Designing a minibinder for a basic surface with an exposed hydrophobic helix

A surface crowded with arginine and lysine invites an acidic partner, but charges pair in competition with water, and charge alone seldom defines a precise fit. This site, on an RNA-binding S4 domain-containing protein from Verrucomicrobiota, combined such a surface with a helix bearing exposed hydrophobic side chains. A binder had to accommodate both kinds of chemistry.

The target sequence was: MNEAEEMRMDKWLFAVRLFKTRGQATEACRSGKVHLNDSPAKAAKPLRVGDTVSVRQSPITRTLKVVGLTGRRVGAKLVADFAEDKTPPAELEKLRLAKRDADDSGHKKSGRPSKLDRRLIHRFTDPGPA

The starting 87-residue minibinder was: SEEEDLEEMLEVAEEYLNVAKKMMKMAKSKKELRRVANFMMREFRREMYGGDDEEELAAAEEEEPPEVRAAIQHFRNGLNDLIKELQ

A model of the two together, with the target as the first chain:
């Protein structure tokens, strides 16, 4: 029997493969990039079938309609059973143009040290109030 | 695509391994190396699954997608290699 908590926003976003890790989905919610029915959504926000989810994934905003609920990350072919992509074609064109510009100017990934070092070292050395 | 997802997950694993190496170089004993490794495995699992408690993490591990499983195994192997290198 499934519990209501399995319908968390961050869990669903990971399950439908919009993010590669659950942590990336949680961070998107925390940083205000995720909206549920046009309102900012917290990572734990419950989802319902019929909801509309918008996710800022620079350079575009993706829009998804919730067609089904799952707490398990599904294979790519099954994603359509759970999420219907409603992203306007104009947004998708922006992504295509951004990719073309990146190819013309360069094609390397950023390898700069991230805040990850600080966060993990801090968490290891300072376990917090509890 | 499955291969593209795994490739990105391995990049995340490498970021975590870089932090683990820095922390392990500061370790003064084999016991401390193991404490860092256990901590980093827990943190990497949390990154992949997002679970906040033991039950949620255990359930996710049993039902994990193959690419997530591969990324976690790669990370585990990397930690073991670091321990052998640095002990």
């Amino acid at each position: 029997m499934n519990e209501a908590e399995e319908m968390r926003m961050d869990k669903w976003l990971f399950a439908v493969r919009l993010f590669k890790t659950r942590g990336q989905a949680t961070e998107a919610c925390r940083s205000g990039k995720v909206h549920l029915n046009d309102s900012p959504a917290k990572a734990a926000k419950p989802l319902r079938v019929g909801d509309t989810v918008s996710v800022r994934q620079s350079p575009i905003t993706r829009t998804l309609k919730v067609v089904g609920l799952t707490g398990r990350r599904v294979g790519a072919k099954l994603v359509a059973d759970f999420a219907e992509d409603k992203t306007p074609p104009a947004e998708l064109e922006k992504l295509r143009l951004a990719k073309r510009d990146a190819d013309d100017s360069g094609h390397k990934k950023s390898g700069r040290p991230s805040k990850l070092d600080r966060r993990l070292i801090h968490r290891f050395t300072d376990p917090g109030p509890a | 695509s499955e291969e593209e997802d795994l490739e990105e997950m391995l990049e995340v694993a490498e970021e975590y391994l870089n932090v683990a190496k820095k922390m392990m170089k500061m370790a003064k004993s084999k016991k401390e190396l193991r404490r860092v490794a256990n901590f980093m495995m827990r943190e990497f699992r949390r990154e992949m699954y997002g679970g906040d408690d033991e039950e949620e993490l255990a359930a996710a591990e049993e039902e994990e997608p193959p690419e997530v499983r591969a990324a976690i195994q790669h990370f585990r192997n990397g930690l073991n290699d670091l321990i052998k290198e640095l002990q």

All structures and effects on binding described here were a prediction model's guesses, presumably reasonable but never measured. Target residues are labelled as such, and all others belong to the binder.

Initially, the binder's first two helices gathered Tyr16, Val19, Met23, Val36, Phe39, Met40 and Glu43 around a stripe formed by target Leu116, Leu120, Ile121 and Phe124. Glu47 met target Thr21, while Asp5 and Glu67 paired with target Arg17 and Arg73. Each step edited the running best, beginning with this design.

The Glu8Leu and Glu47Gln variant was predicted to bind on par with the running best. Leucine packed against target Lys20 as glutamate had, and glutamine kept the hydrogen bonds to target Thr21 and Gly23. Neither charge seemed essential here, but the edits were not retained.

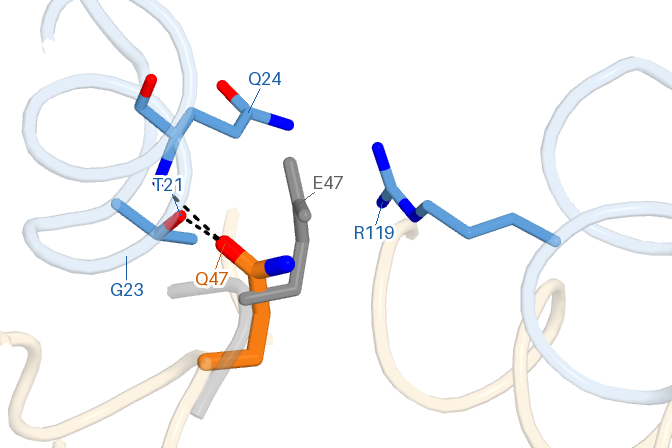
Glu47Gln is shown with target Thr21, Gly23, Gln24 and Arg119, with the old side chain gray, the new one orange and target residues blue. The close-ups each come from a single predicted structure, whose polar contacts are dashed; the text counts only contacts that most of the models share.

Modelling placed Glu8His with Glu11Ile below the running best. In the first helix, His8 still touched target Lys20 and added a hydrogen bond to target Gln24, while position 11 had no steady contact in either form. Asp5 stopped packing against target Lys20. Removing acids near a basic surface may have hurt, though the contacts gave no clear explanation.

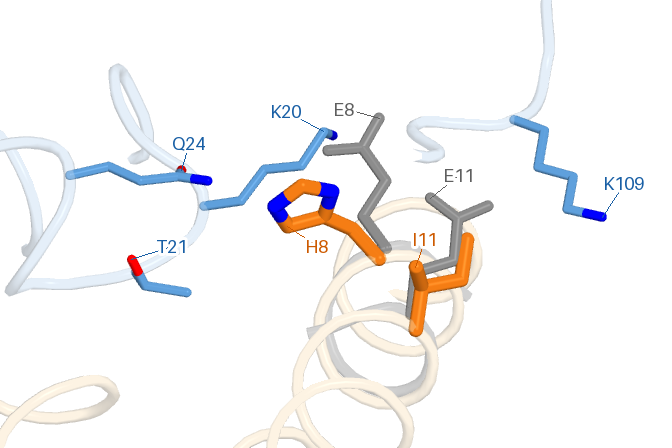
Glu8His and Glu11Ile are shown with target Lys20, Thr21, Gln24 and Lys109.

The variant combining Glu8Asp, Val36Gln, Glu47Tyr and Glu67Gln seemed, in the model, to bind less strongly. The original residues had met target Lys20, Phe124, Thr21 and Arg17, respectively. The variant could not be placed reliably, so the responsible change stayed unknown.

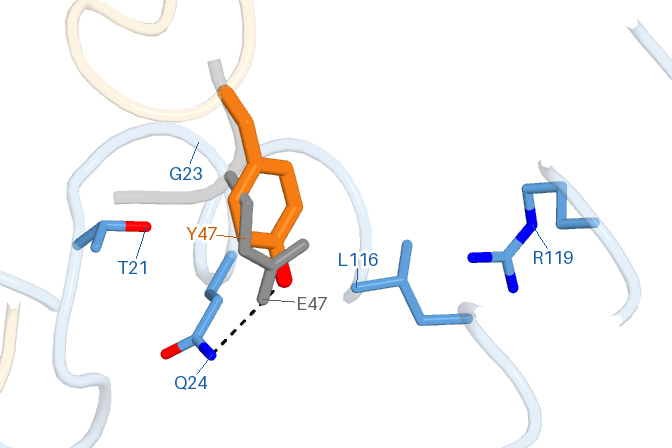
Glu47Tyr is shown with target Thr21, Gly23, Gln24, Leu116 and Arg119.

Predicted binding after Met9Gln and Val19Thr was better, and this variant became the running best. Met9 had only grazed the target, whereas glutamine hydrogen-bonded to the backbone of target Lys20. Threonine, about valine's size but bearing a hydroxyl, gave up target Leu116, stayed against target Leu120 and hydrogen-bonded to target Asp117. The binder shifted, pairing Glu8 with target Arg17 and Arg73. Either first-helix edit could have helped by supplying a well-placed polar group.

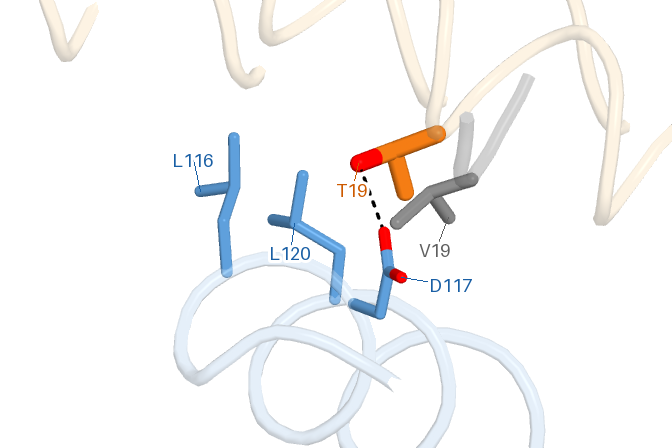
Val19Thr is shown with target Leu116, Asp117 and Leu120.

The Arg35Met and Glu43Ile variant probably bound worse, according to the prediction. In the second helix, Met35 packed against target Phe124, which arginine had only brushed. Ile43 preserved contact with target Leu120 but could not replace glutamate's salt bridge to target Arg123, and Tyr16 lost its hydrogen bond to target Arg119. The added packing apparently did not repay these polar losses.

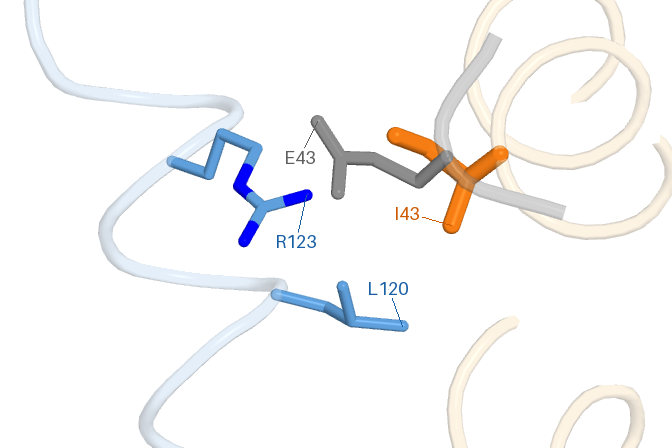
Glu43Ile is shown with target Leu120 and Arg123.

Glu4Arg, Glu15Gln, Met23Tyr and Glu63Phe together shifted computed binding unfavorably. Positions 4 and 15 lost faint contacts, and Tyr23 kept target Leu120 and Ile121 but missed target Phe124. Phe63 lay against target Arg72, replacing a salt bridge to target Lys11. Both poorer packing and reduced negative charge were plausible causes.

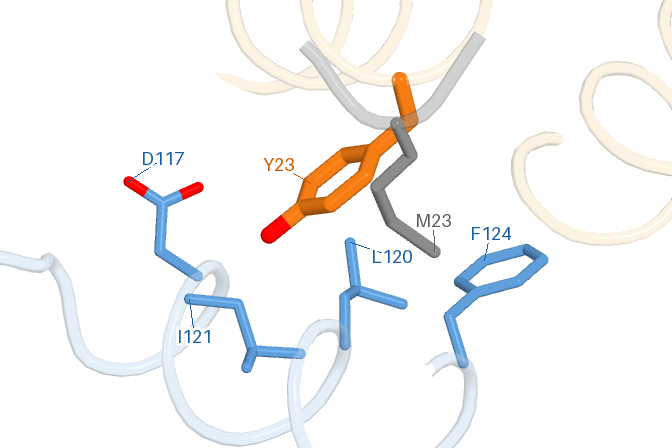
Met23Tyr is shown with target Asp117, Leu120, Ile121 and Phe124.

The Thr19Phe and Glu43Tyr variant was expected to show far weaker binding than the running best. Both rings touched the target helix, but the hydrogen bond to target Asp117 and the salt bridge to target Arg123 disappeared. The binder moved, and Tyr16 let go of target Arg119 and Leu120, suggesting that the rings were too bulky for the earlier arrangement.

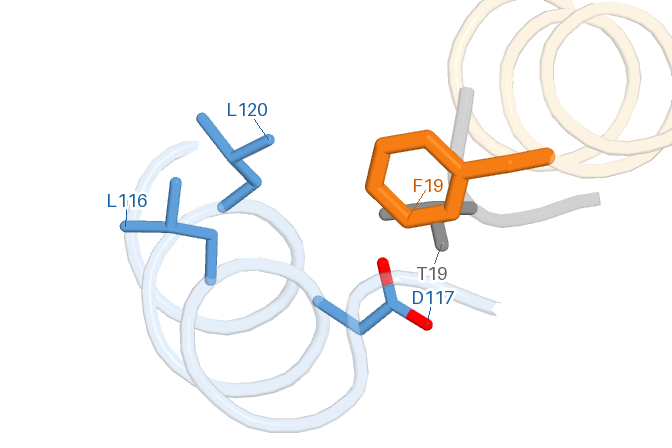
Thr19Phe is shown with target Leu116, Asp117 and Leu120.

The calculation put Tyr16His with Phe39Leu far below the running best. Tyr16 had rested against target Leu116 and Leu120, and Phe39 against target Leu120, Arg123 and Phe124. Neither smaller replacement held a steady contact, and in the shifted pose Lys22 lost its salt bridge to target Asp117. One or both original rings probably helped seat the binder.

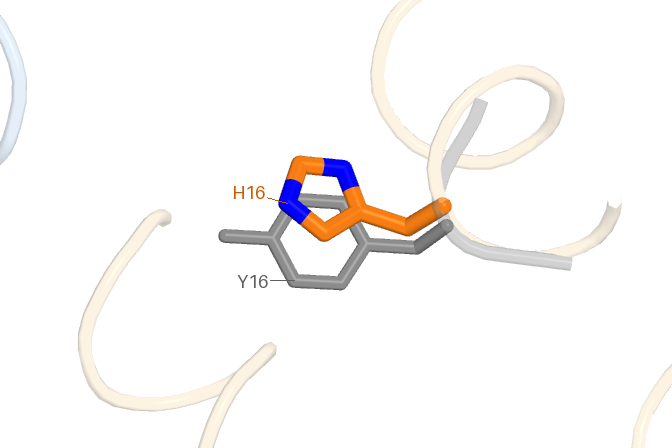
Tyr16His is shown with the old binder laid onto the new pose and no target residue near enough to draw.

With Glu4Arg, Tyr16Lys, Arg35Tyr and Met40Tyr, modelled binding appeared far weaker. No dependable pose emerged, leaving the new contacts unknown. Tyr16 and Met40 had both covered target Leu120, making their replacement a likelier cause than the edits at the marginal positions 4 and 35.

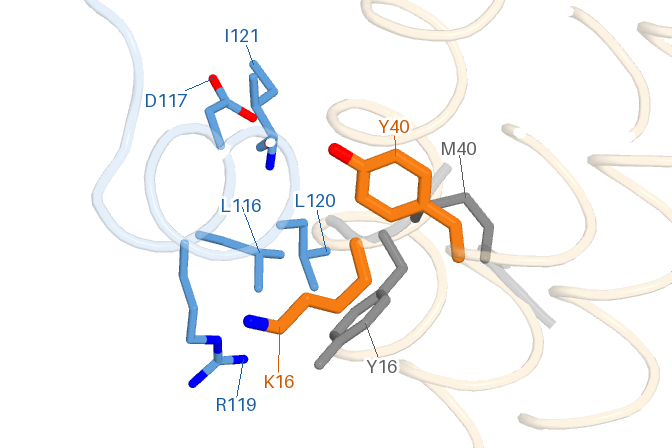
Tyr16Lys and Met40Tyr are laid onto the earlier design's pose, with target Leu116, Asp117, Arg119, Leu120 and Ile121.

Computed binding after Tyr16Ile and Met48Ser was worse than that of the running best. Isoleucine only skimmed the target leucines that tyrosine had covered and could not hydrogen-bond to target Arg119. Ser48 gave up methionine's packing against target Thr21. Hydrophobicity alone seemed insufficient at position 16, although either edit could have contributed.

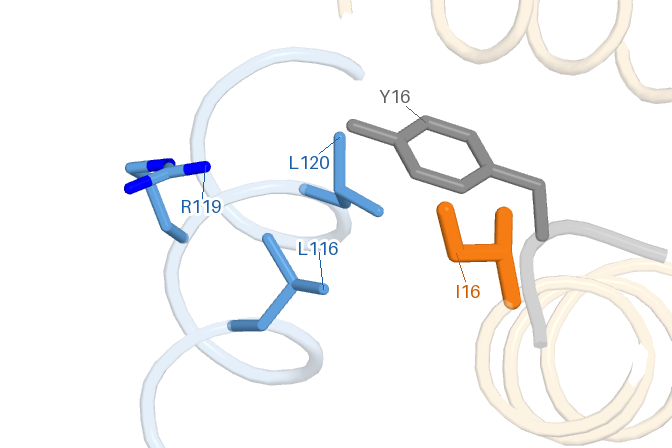
Tyr16Ile is shown with target Leu116, Arg119 and Leu120.

The Thr19Arg, Val36Tyr, Glu43Tyr and Glu47Leu variant probably bound worse, the model suggested. The interface rearranged: Arg19 and Tyr43 now met target Phe124, while Tyr36 left it for target Asp117 and Leu120. Leu47 preserved backbone hydrogen bonds but lost glutamate's links to target Gln24 and Arg119. The new contacts apparently did not make up for those displaced.

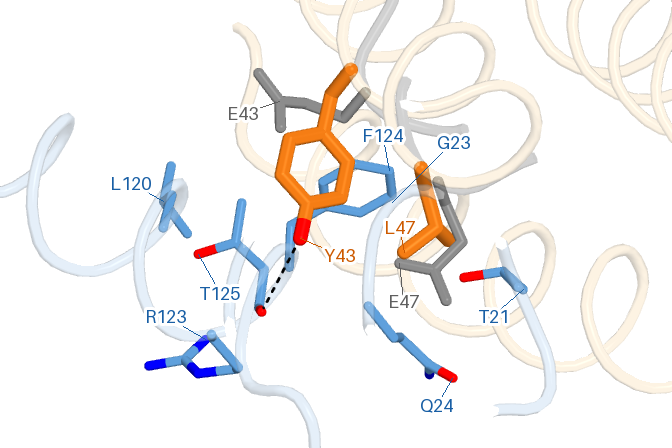
Glu47Leu and Glu43Tyr are shown with target Thr21, Gly23, Gln24, Leu120, Arg123, Phe124 and Thr125.

Glu43Trp and Arg46His, placed in the running best, sharply worsened predicted binding. Tryptophan lay against target Leu116, abandoning target Leu120 and Arg123, and His46 lost a faint contact with target Gly23. As the binder shifted, Tyr16 parted from target Leu116 and Arg119. Once again, a large ring at position 43 accompanied a displaced interface.

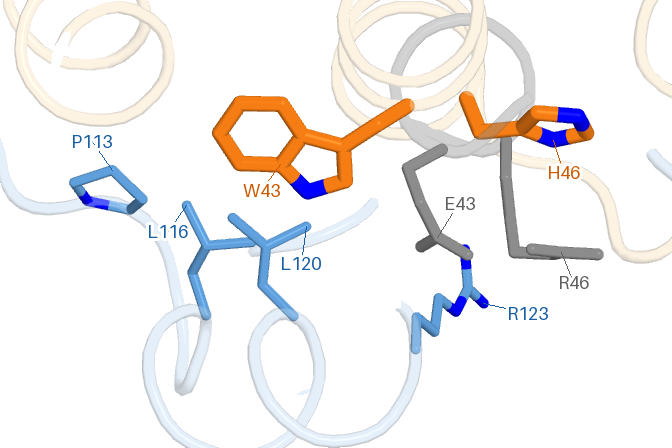
Glu43Trp and Arg46His are shown with target Pro113, Leu116, Leu120 and Arg123.

The Glu32Leu and Asp52Glu variant was predicted to bind more strongly, and both edits were carried forward. Glu32 had made no steady contact, whereas leucine reached target Phe124 from the second helix, plausibly burying more of that ring. In the loop, Glu52 exchanged aspartate's salt bridge to target Arg30 for packing against target Ala43. The separate value of each edit remained unknown.

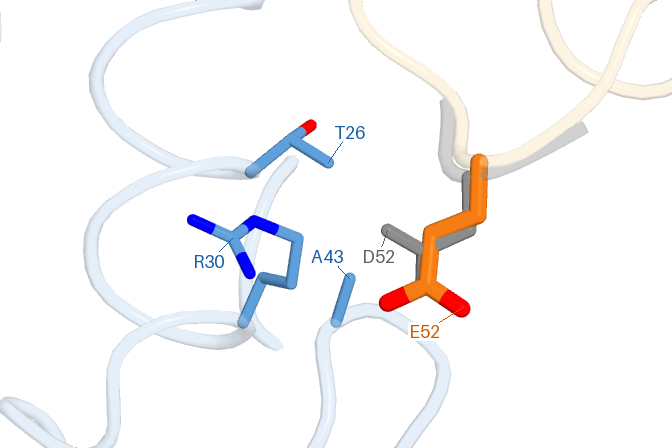
Asp52Glu is shown with target Thr26, Arg30 and Ala43.

Modelling ranked the combination of Val36Ile, Leu57Ile, Pro65Ser and Ile72Met above the running best, which it replaced. Ile36 packed against target Phe124 as valine had, perhaps more snugly with its extra carbon, while Met23 lost contact with target Leu120. The other edited positions had no steady target contact before or after, so the contacts did not clearly explain the gain.

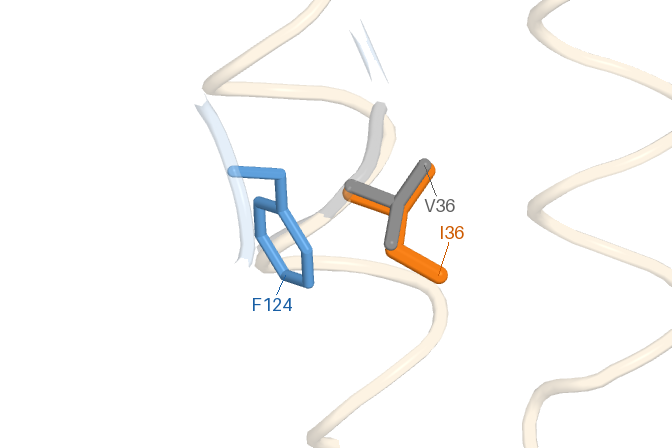
Val36Ile is shown with target Phe124.

The variant carrying Glu8Leu, Gln9Ala, Glu56Asp and Glu63Pro seemed to bind less strongly in the prediction. Positions 8, 56 and 63 lost salt bridges to target Arg73, Arg8 and Lys11, respectively, and Ala9 lost the hydrogen bond to target Lys20. These polar links probably mattered collectively. Glu8Leu had been tolerated in the first step, but Glu8 then had no salt bridge to lose.

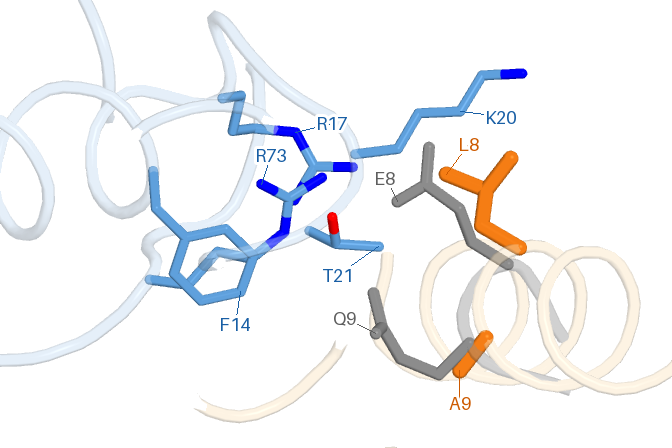
Glu8Leu and Gln9Ala are shown with target Phe14, Arg17, Lys20, Thr21 and Arg73.

After Leu32Ala, Phe39Ile, Arg46Met and Glu63Gln, computed binding was worse. Ala32 no longer reached target Phe124, and Ile39 kept that contact but lost target Leu120 and Arg123. Gln63 merely brushed target Lys11, its position's former salt-bridge partner, while position 46 remained marginal. Thinner coverage of the stripe was a likely contributor.

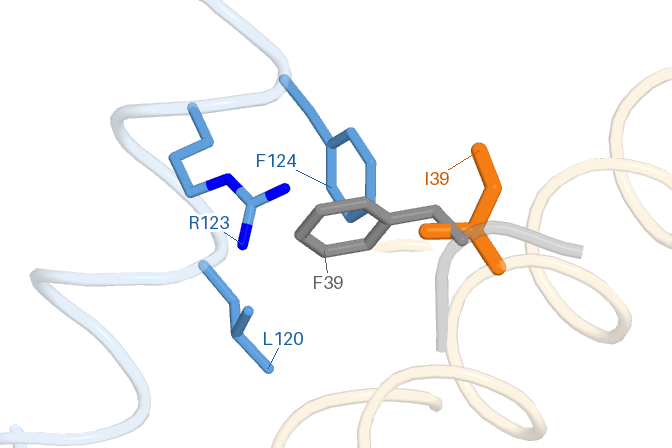
Phe39Ile is shown with target Leu120, Arg123 and Phe124.

The Met26Ala and Ile83Val variant probably bound about equally, by the model's estimate, and was not kept. These positions, in the first and fourth helices, made no steady target contact in either form.

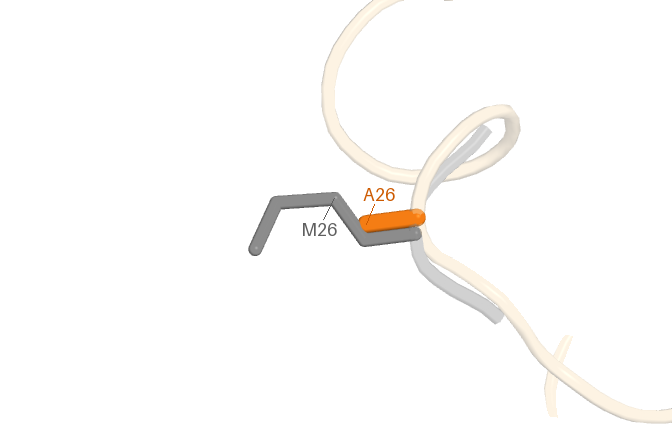
Met26Ala is shown with no target residue near enough to draw.

Lys30Ser and Ile83Val left predicted binding about where it was, and the running best stood. Position 30 in the second helix, like position 83, had no steady target partner before or after, which presumably explained the tolerance.

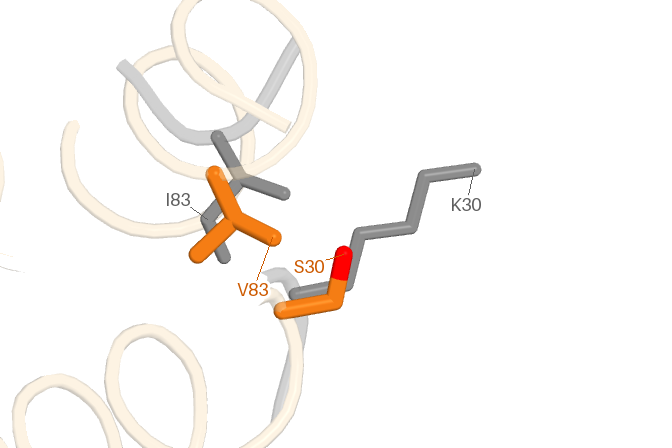
Lys30Ser and Ile83Val are shown with no target residue near enough to draw.

The Glu8Gln and Tyr16Gly variant was expected to bind more weakly than the running best. Gln8 stayed against target Lys20 and replaced the salt bridge to target Arg73 with a hydrogen bond. Gly16 lost all of tyrosine's contacts, and since glycine also tends to loosen helices, it was the likelier cause.

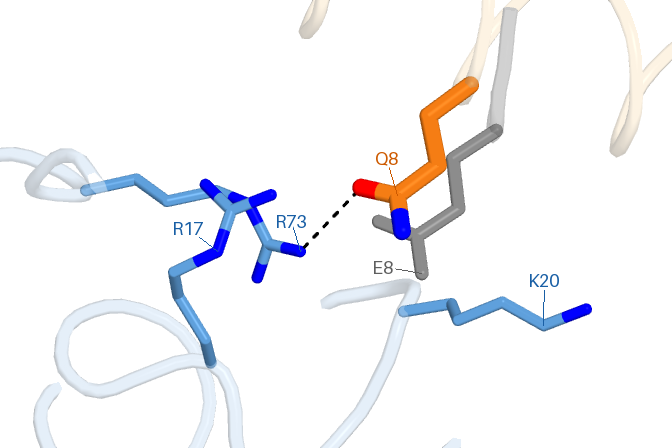
Glu8Gln is shown with target Arg17, Lys20 and Arg73.

The best design overall carried Met9Gln, Val19Thr, Glu32Leu, Val36Ile, Asp52Glu, Leu57Ile, Pro65Ser and Ile72Met. It was predicted to bind far better than the start, with a confidently modelled interface.

Its sequence was: SEEEDLEEQLEVAEEYLNTAKKMMKMAKSKKLLRRIANFMMREFRREMYGGEDEEEIAAAEEEESPEVRAAMQHFRNGLNDLIKELQ

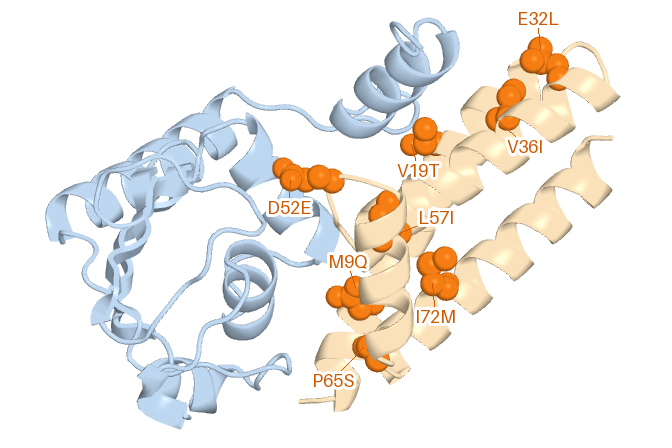
The whole final complex is shown with the target pale blue, the binder pale orange and side chains differing from the start as orange spheres.

The predictions favored a binder that enclosed the target's hydrophobic stripe: Tyr16 over target Leu116 and Leu120, Phe39 and Met40 against target Leu120, and nonpolar Met23, Leu32 and Ile36 joining Phe39 around target Phe124. Along its edges they favored small, polar Thr19 and basic Lys22 at target Asp117, and acidic Glu43 at target Arg123. Farther out, the preferred design used Gln9 and Glu47 for hydrogen bonds around target Lys20 and Thr21, and acids at positions 5, 8, 56 and 63 to meet the basic surface.

Because edits always came in groups, these preferences remained inferences. The predictions argued against shrinking the rings at 16 and 39, putting bulky residues at 19, replacing Glu43 with a hydrophobic or aromatic side chain, and stripping away several salt bridges together.